The target is a DNA repair and recombination domain protein from Phocaeicola vulgatus.

Target sequence: MFPGKIKKNKEDTKKVSFRLFKEGMKVKEIAEFRELTTGTISNHLLHYVRTGDIKLQELVDQEKINYITAHLQKFSSLPQGVKEIKEKLGEYTSYDEIRFVFEAYKKHIPA

Starting nanobody, numbered sequentially along the chain: QVQLVESGGGLVQAGGSLRLSCAASGLTSSRYNMGWFRQAPGKEREFVAAIGGSRPTQYADSVKGRFTISRDNSKNTQYLQMNSLKPEDTAVYYCAALVYDPKGGGVARLYWGQGTQVTVSS

In silico complex, binder last:
Amino acid sequence: MFPGKIKKNKEDTKKVSFRLFKEGMKVKEIAEFRELTTGTISNHLLHYVRTGDIKLQELVDQEKINYITAHLQKFSSLPQGVKEIKEKLGEYTSYDEIRFVFEAYKKHIPA
Amino acid sequence: QVQLVESGGGLVQAGGSLRLSCAASGLTSSRYNMGWFRQAPGKEREFVAAIGGSRPTQYADSVKGRFTISRDNSKNTQYLQMNSLKPEDTAVYYCAALVYDPKGGGVARLYWGQGTQVTVSS
Repeated sequence: MFPGKIKKNKEDTKKVSFRLFKEGMKVKEIAEFRELTTGTISNHLLHYVRTGDIKLQELVDQEKINYITAHLQKFSSLPQGVKEIKEKLGEYTSYDEIRFVFEAYKKHIPA
Repeated sequence: QVQLVESGGGLVQAGGSLRLSCAASGLTSSRYNMGWFRQAPGKEREFVAAIGGSRPTQYADSVKGRFTISRDNSKNTQYLQMNSLKPEDTAVYYCAALVYDPKGGGVARLYWGQGTQVTVSS
């Protein structure tokens, strides 16, 4: 409950990753340029997937979007997180690809 | 206030070479990374090359083997050596710098130069 205030300076860093992405850098290149992990950069861009400022197709091949989405539709209720989905889908799709698709999926489905 | 000034652009025949420079002034931190982007007429800006501290240099696929990025930290200047130039390299080239806040935990600001024109004639 109390730790949230210490993390506020991270908002500017997400915007930098977004700008670099829109200027043509790939996730791995942004990670190297910013000296951060690819997981961190993916988390930054996830914010903009949620807002719609990044189209899902900019991050994940359409074939993989379709594959992940089809499996999400088979759940009787919305999965609680990406880990549960990853365990079902195996190595064809990465954790980050699933996360991006899942966040877009949630946005288009009534809670 | 941070300023980036590009130089070295111009007109060159295909197969020729140019060397771009980008000098940074007003830096608030000794920790910064630099890169080049370009924008051809009617196209979106695209990444060209980047150089940081201990991390490997990076190049867009379209320029690998032809372009070399370097920096001189004593002058806060980066360079882009462009060899074997092609007409499709014609663009405005922009310098970028990512400058870390000396007091902030990982906070960084992205700065852009005004651009320098490179024109490659066939």

All structures and outcomes here are computed predictions, and none comes from an experiment.

Q: The starting nanobody is our first template. Its R31, in CDR1, forms a salt bridge with target E35, while its I51, in CDR2, makes no lasting contact. What does R31Q+I51F do?

A: This mutant is expected to be a weaker binder, so the template stays. Neither new side chain holds on to the target, and the nanobody shifts position. Neutral glutamine cannot replace arginine's charge pairing, which may explain the loss, though the bulkier F51 could also disturb CDR2.

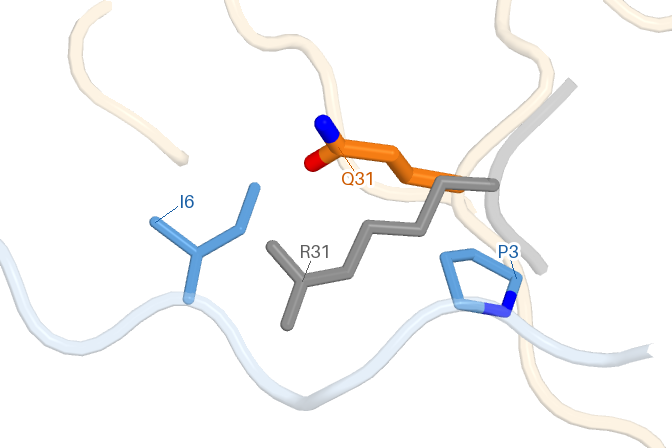
R31Q near target P3 and I6, with the old binder laid onto the new pose; the old side chain is gray, the new one orange and target residues blue. Throughout, dashed lines are the polar contacts of just the one model drawn; the description keeps to bonds found in a majority of the models.

Q: In the nanobody's CDR2, Q58 hydrogen-bonds to the backbone of target E29 and rests against E32. In CDR3, A108 just grazes target V16. How does Q58I+A108V fare?

A: The pair is expected to enhance affinity, and this mutant becomes the template. I58 gives up the hydrogen bond but packs against target E29, E32 and F33, while V108 settles onto V16. Binder D61 also gains a salt bridge with target K26. Both replacements probably bury more nonpolar surface, since even glutamates offer carbon stems to lean on, but their contributions cannot be separated.

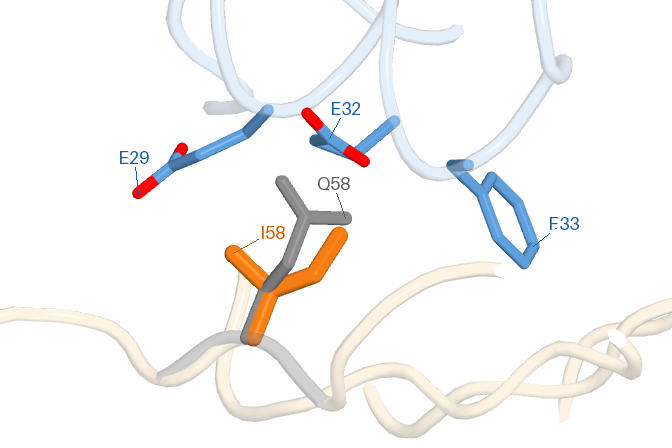
Q58I with target E29, E32 and F33, the old binder laid onto the new pose.

Q: Binder R55, in CDR2, forms a salt bridge with target E32 and lies against E35. Y100, in CDR3, hydrogen-bonds to the backbone of target R34. What happens with R55G+Y100R?

A: Affinity is expected to drop. R100 keeps the backbone hydrogen bond and adds a salt bridge with target E35, but G55 loses touch with the target. The new charge pair apparently does not make up for removing a long side chain at 55, the aromatic ring at 100, or both.

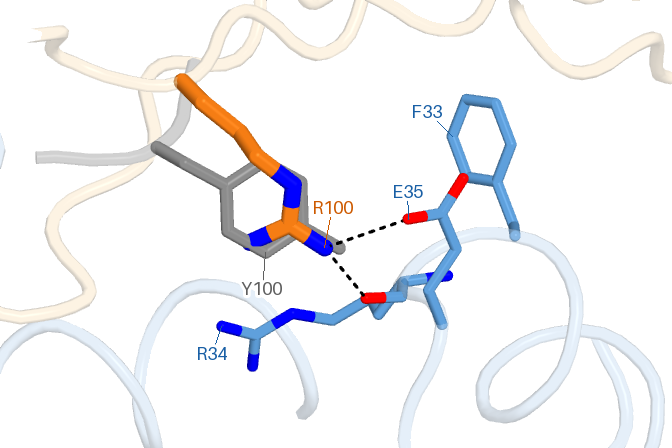
Y100R beside target F33, R34 and E35.

Q: The template still has R55 against target E32 and E35, and its CDR3 residue L110 packs against target L20. What about R55Y+L110N?

A: We expect a much weaker binder. The mutant cannot be placed reliably on the target, so there are no new contacts to read. On chemistry alone, tyrosine removes a positive charge near two glutamates, and polar asparagine is a poor partner for leucine. Either could be responsible.

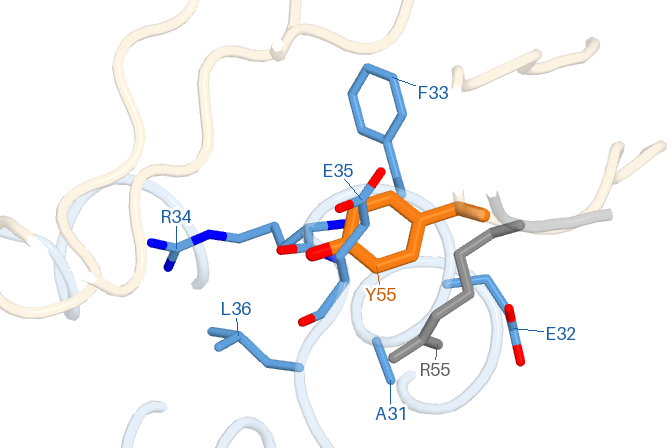
R55Y laid onto the template's pose, with target residues A31 through L36.

Q: In CDR3, binder L98 sits against target F33 and R34, while R109 leans on target N9 and hydrogen-bonds to its backbone. How does L98V+R109S compare with the template?

A: These replacements are expected to reduce affinity. V98 still meets target F33 but no longer reaches R34, and S109 keeps the hydrogen bond to N9 without the packing. Valine is one carbon shorter than leucine, and that lost reach is a plausible cause, although the change at 109 may contribute.

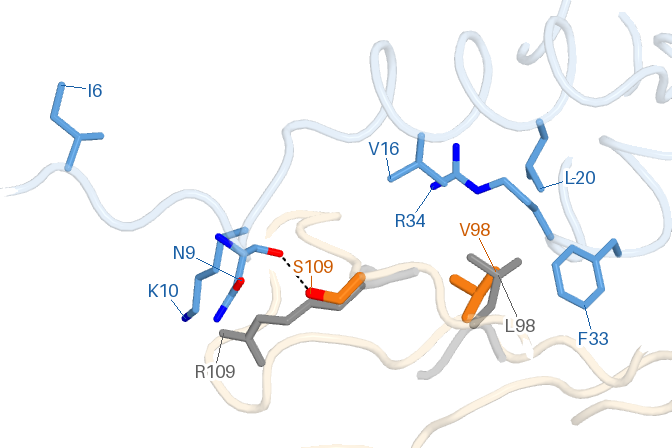
L98V+R109S among target I6, N9, K10, V16, L20, F33 and R34.

Q: Binder I58 packs against target E29, E32 and F33, and its CDR2 neighbor Y59 brushes E29. What is the effect of I58F+Y59L?

A: The result is expected to bind more weakly. F58 contacts target K28, E29 and E32 but not F33, and L59 makes no stable contact. Binder S54 gains a hydrogen bond to target E35, but binder N33 loses its own, and the binder's F37 and D61 let go of target E23 and K26, respectively. The large flat ring may fit less neatly than isoleucine, unsettling contacts further away.

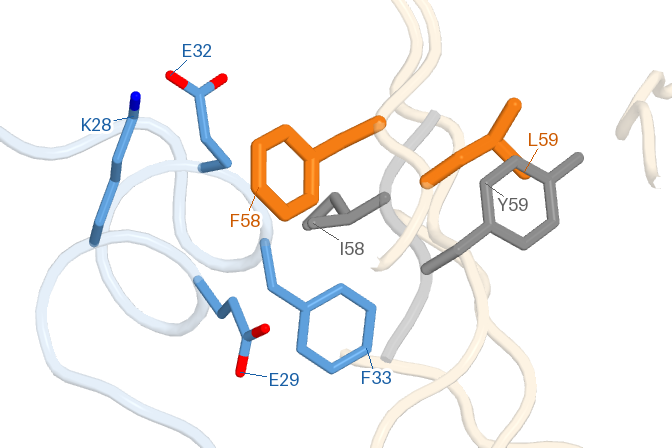
I58F+Y59L with target K28, E29, E32 and F33.

Q: Binder R55 pairs with target E32 and packs against E35, while Y111, in CDR3, only skims target N9. Where does R55K+Y111F land?

A: Expected affinity is essentially unchanged, and we keep the existing template. K55 still lies against target E35 but makes no salt bridge with E32, and F111 has no lasting contact. This suggests that the particular salt bridge is dispensable when a long, flexible, positive side chain remains beside the acidic patch.

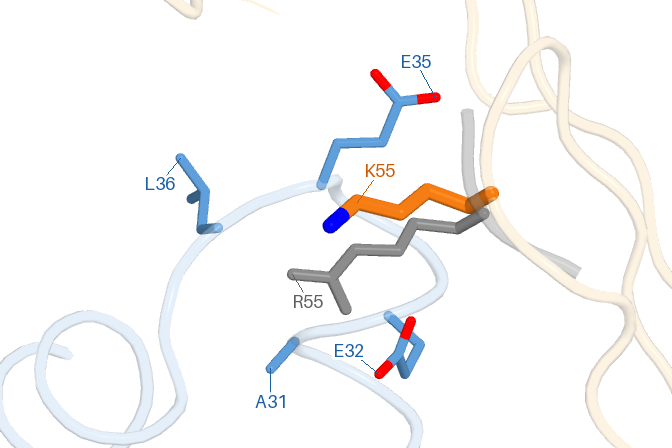
R55K near target A31, E32, E35 and L36.

Q: With binder R55 on target E32 and E35, and CDR3's V108 on target V16, what comes of R55W+V108Y?

A: A large reduction in affinity is expected, and no trustworthy binding pose emerges. Both replacements introduce big rings that may be hard to accommodate. As with tyrosine earlier, an aromatic at 55 accompanies a steep decline, but each time a second replacement could share the blame.

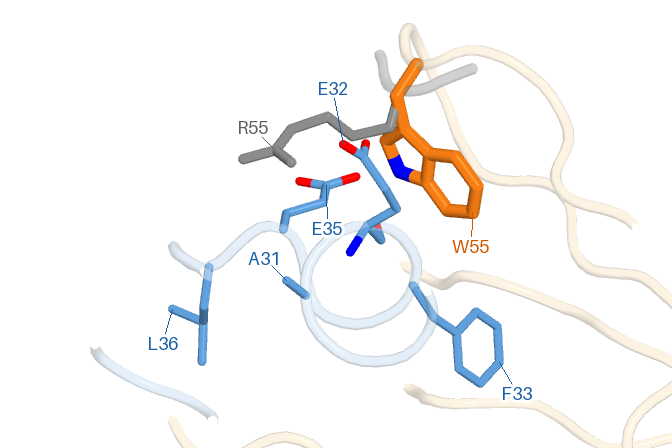
R55W laid onto the template's pose, beside target A31, E32, F33, E35 and L36.

Q: Binder M34, in CDR1, has only a glancing contact with target F33, and L110 packs against target L20. How does M34L+L110Y do?

A: This mutant is expected to be a far weaker binder. Yet L34 still grazes target F33 and Y110 still packs against L20, so the contacts do not explain the result. Position 34 usually points into a nanobody's core, so strain there is one possibility, and a poor fit of the larger tyrosine is another.

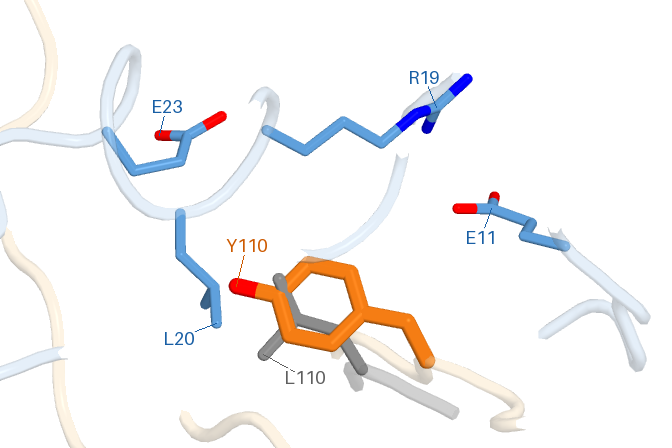
L110Y with target E11, R19, L20 and E23.

Q: In the binder's CDR3, L98 contacts target F33 and R34, and G106 lightly touches T13 and R34. What follows from L98F+G106P?

A: The combination is expected to reduce affinity sharply. F98 packs against target L20 and F33, and P106 against V16, but the pose moves. Binder R31 and N33 lose their polar links to target E35, and R55 loses its salt bridge with E32. A bigger ring or a proline-stiffened loop may push the nanobody out of register, trading established polar contacts for new nonpolar ones.

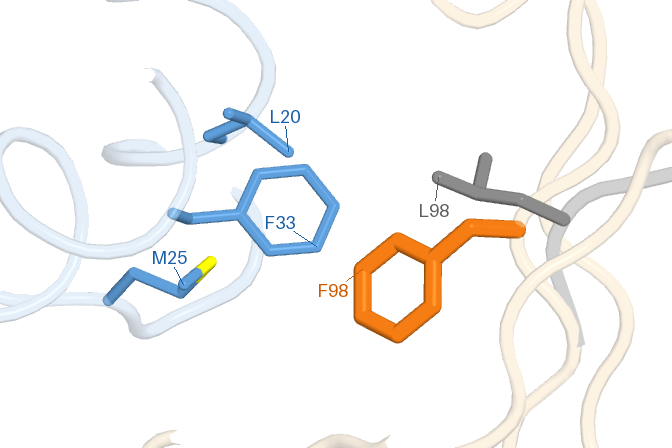
L98F with target L20, M25 and F33, the old binder laid onto the new pose.

Q: Binder G35, at the end of CDR1, just reaches target F33, and L98 packs against F33 and R34. What does G35P+L98V bring?

A: Here we expect a much weaker binder. P35 packs against target F33, and V98 against L20 and F33, in a shifted pose. Binder R31 loses its salt bridge with target E35, and binder N33 loses its hydrogen bonds to E35 and the F33 backbone. Proline lacks a backbone NH and fits poorly in a beta strand, so it may distort this region on top of any cost from V98.

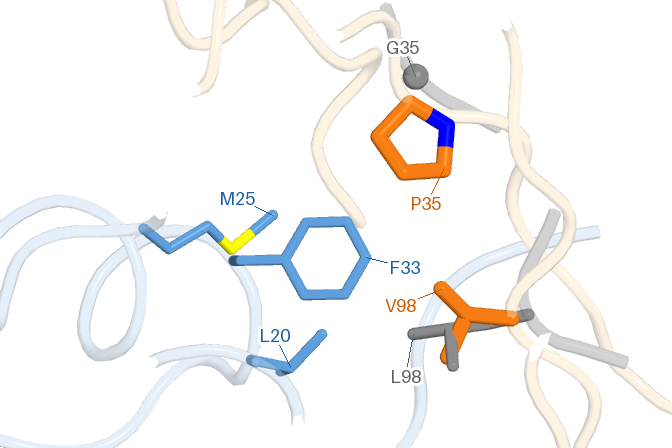
G35P+L98V with target L20, M25 and F33, the old binder laid onto the new pose.

Q: Binder G52, in CDR2, has no stable contact with the target. R109, in CDR3, packs against target N9 and hydrogen-bonds to its backbone. What is the outcome of G52T+R109G?

A: This mutant is expected to be a stronger binder and takes over as the template. T52 packs against target F33 and E35, and nearby binder S54 gains a hydrogen bond to E35. G109 only grazes target E11, but binder D101 now rests against target K10, and binder V107 forms a backbone-to-backbone hydrogen bond with E11. The contacts of binder D61 with target K26 and binder V108 with target V16 disappear.

Threonine may fill a small gap, while glycine may free CDR3 to settle differently in a way serine did not. Neither replacement is tested alone.

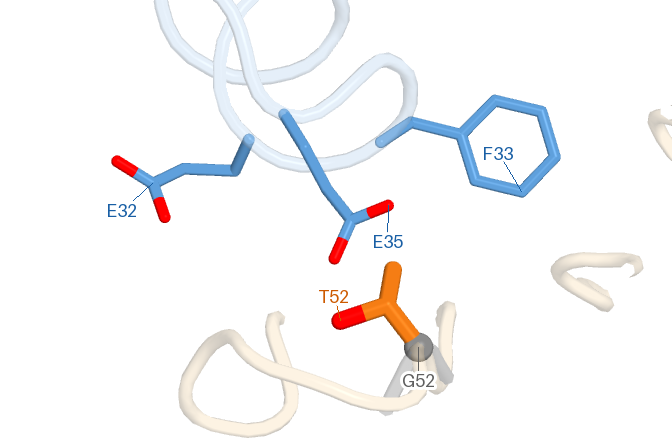
G52T beside target E32, F33 and E35.

Q: In this template, binder L98 still lies against target F33 and R34, and G106 now skims target K10. How does L98V+G106L turn out?

A: It is expected to reduce affinity. V98 again keeps target F33 and loses R34. L106 gains no real packing against K10, and binder V107 loses its backbone hydrogen bond with target E11. All the mutants carrying V98 are predicted to be weaker, which points toward a preference for leucine, though glycine's flexibility at 106 may matter too.

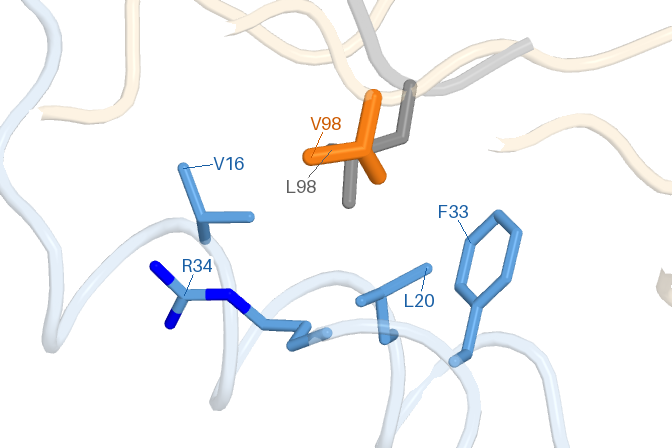
L98V with target V16, L20, F33 and R34.

Q: Binder Y100 hydrogen-bonds to the backbone of target R34, and G104, also in CDR3, brushes target K10. What do we get from Y100D+G104Q?

A: A weaker binder is expected. Neither new residue keeps steady contact. The links from binder I58 to target E29, D101 to K10 and V107 to E11 also go. Aspartate is probably too short to stand in for tyrosine and brings negative charge toward target E35, while replacing glycine may reshape the loop.

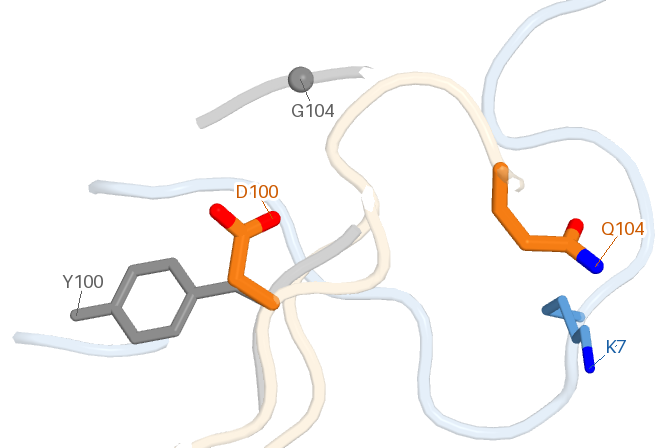
Y100D+G104Q with target K7, the old binder laid onto the new pose.

Q: Binder N33, in CDR1, packs against target F33 and hydrogen-bonds to both its backbone and E35. A50, in CDR2, also sits against F33. What about N33V+A50R?

A: Expected affinity falls steeply. V33 keeps the packing, but its side chain cannot form hydrogen bonds. R50 touches target F33, hydrogen-bonds to the E32 backbone and forms a salt bridge with E35. However, the pose shifts, separating binder F37 from target E23, T52 from F33 and S54 from E35. Arginine may be too large for alanine's space, and its new bonds apparently cannot offset the losses.

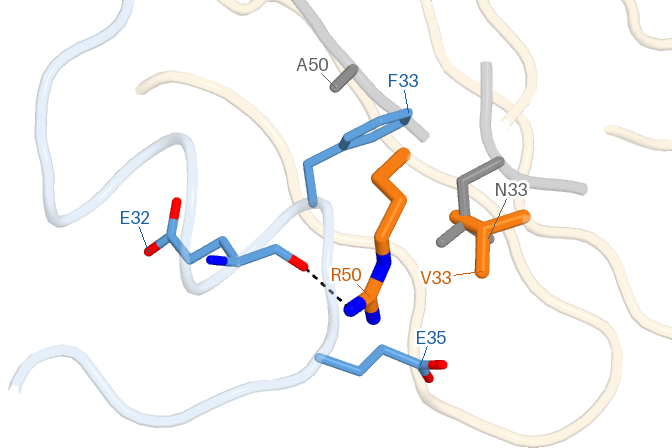
N33V+A50R with target E32, F33 and E35.

Q: Binder T52 packs against target F33 and E35, and Y100 hydrogen-bonds to the backbone of target R34. How does T52Y+Y100Q fare?

A: These replacements are expected to reduce affinity greatly. Y52 only grazes target E35, and Q100 makes faint contact with R34 and E35. Binder S54 and R55 lose their hydrogen bonds to the side chain and backbone of E35, respectively. Tyrosine probably overfills the space that suits threonine, while glutamine fails to reproduce the bond made by Y100.

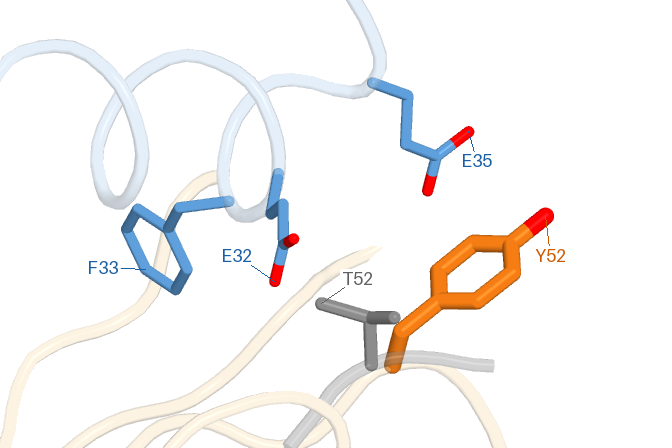
T52Y beside target E32, F33 and E35.

The best design overall carries G52T+Q58I+A108V+R109G. It is expected to be a much stronger binder than the starting nanobody, with moderate confidence in the modelled interface.

Final sequence: QVQLVESGGGLVQAGGSLRLSCAASGLTSSRYNMGWFRQAPGKEREFVAAITGSRPTIYADSVKGRFTISRDNSKNTQYLQMNSLKPEDTAVYYCAALVYDPKGGGVVGLYWGQGTQVTVSS

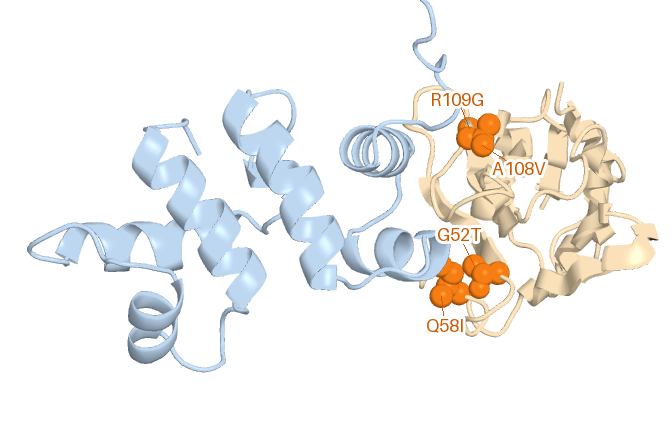
The final complex, with the target in pale blue, the binder in pale orange and side chains that differ from the start as orange spheres.

So what does this target want? Every mutant pairs two replacements, so the preferences at single positions are inferences. The predictions favor a close fit around target F33 and its neighbors, using small or medium binder side chains: N33, A50, T52 and L98, with I58 against target E29 and E32. Around acidic target E35, they favor positive charges and hydrogen-bond donors, namely binder R31, N33, S54 and arginine or lysine at 55. Binder Y100 secures the adjacent backbone of target R34.

The rest of the interface rests on binder L110 against target R19 and L20, and on framework residues F37, R45, F47 and W112, left unchanged throughout, around target E23, M25 and E29. A CDR3 with glycines at 104, 106 and 109 is favored, perhaps because it lets binder D101 and V107 reach target K10, E11 and V16.

The predictions argue against aromatic replacements at binder positions 52, 55, 58, 98, 108 and 110, prolines at 35 and 106, arginine at 50, shortening L98 and replacing Y100. Above all, they disfavor gaining a contact at the cost of the polar network around target E35.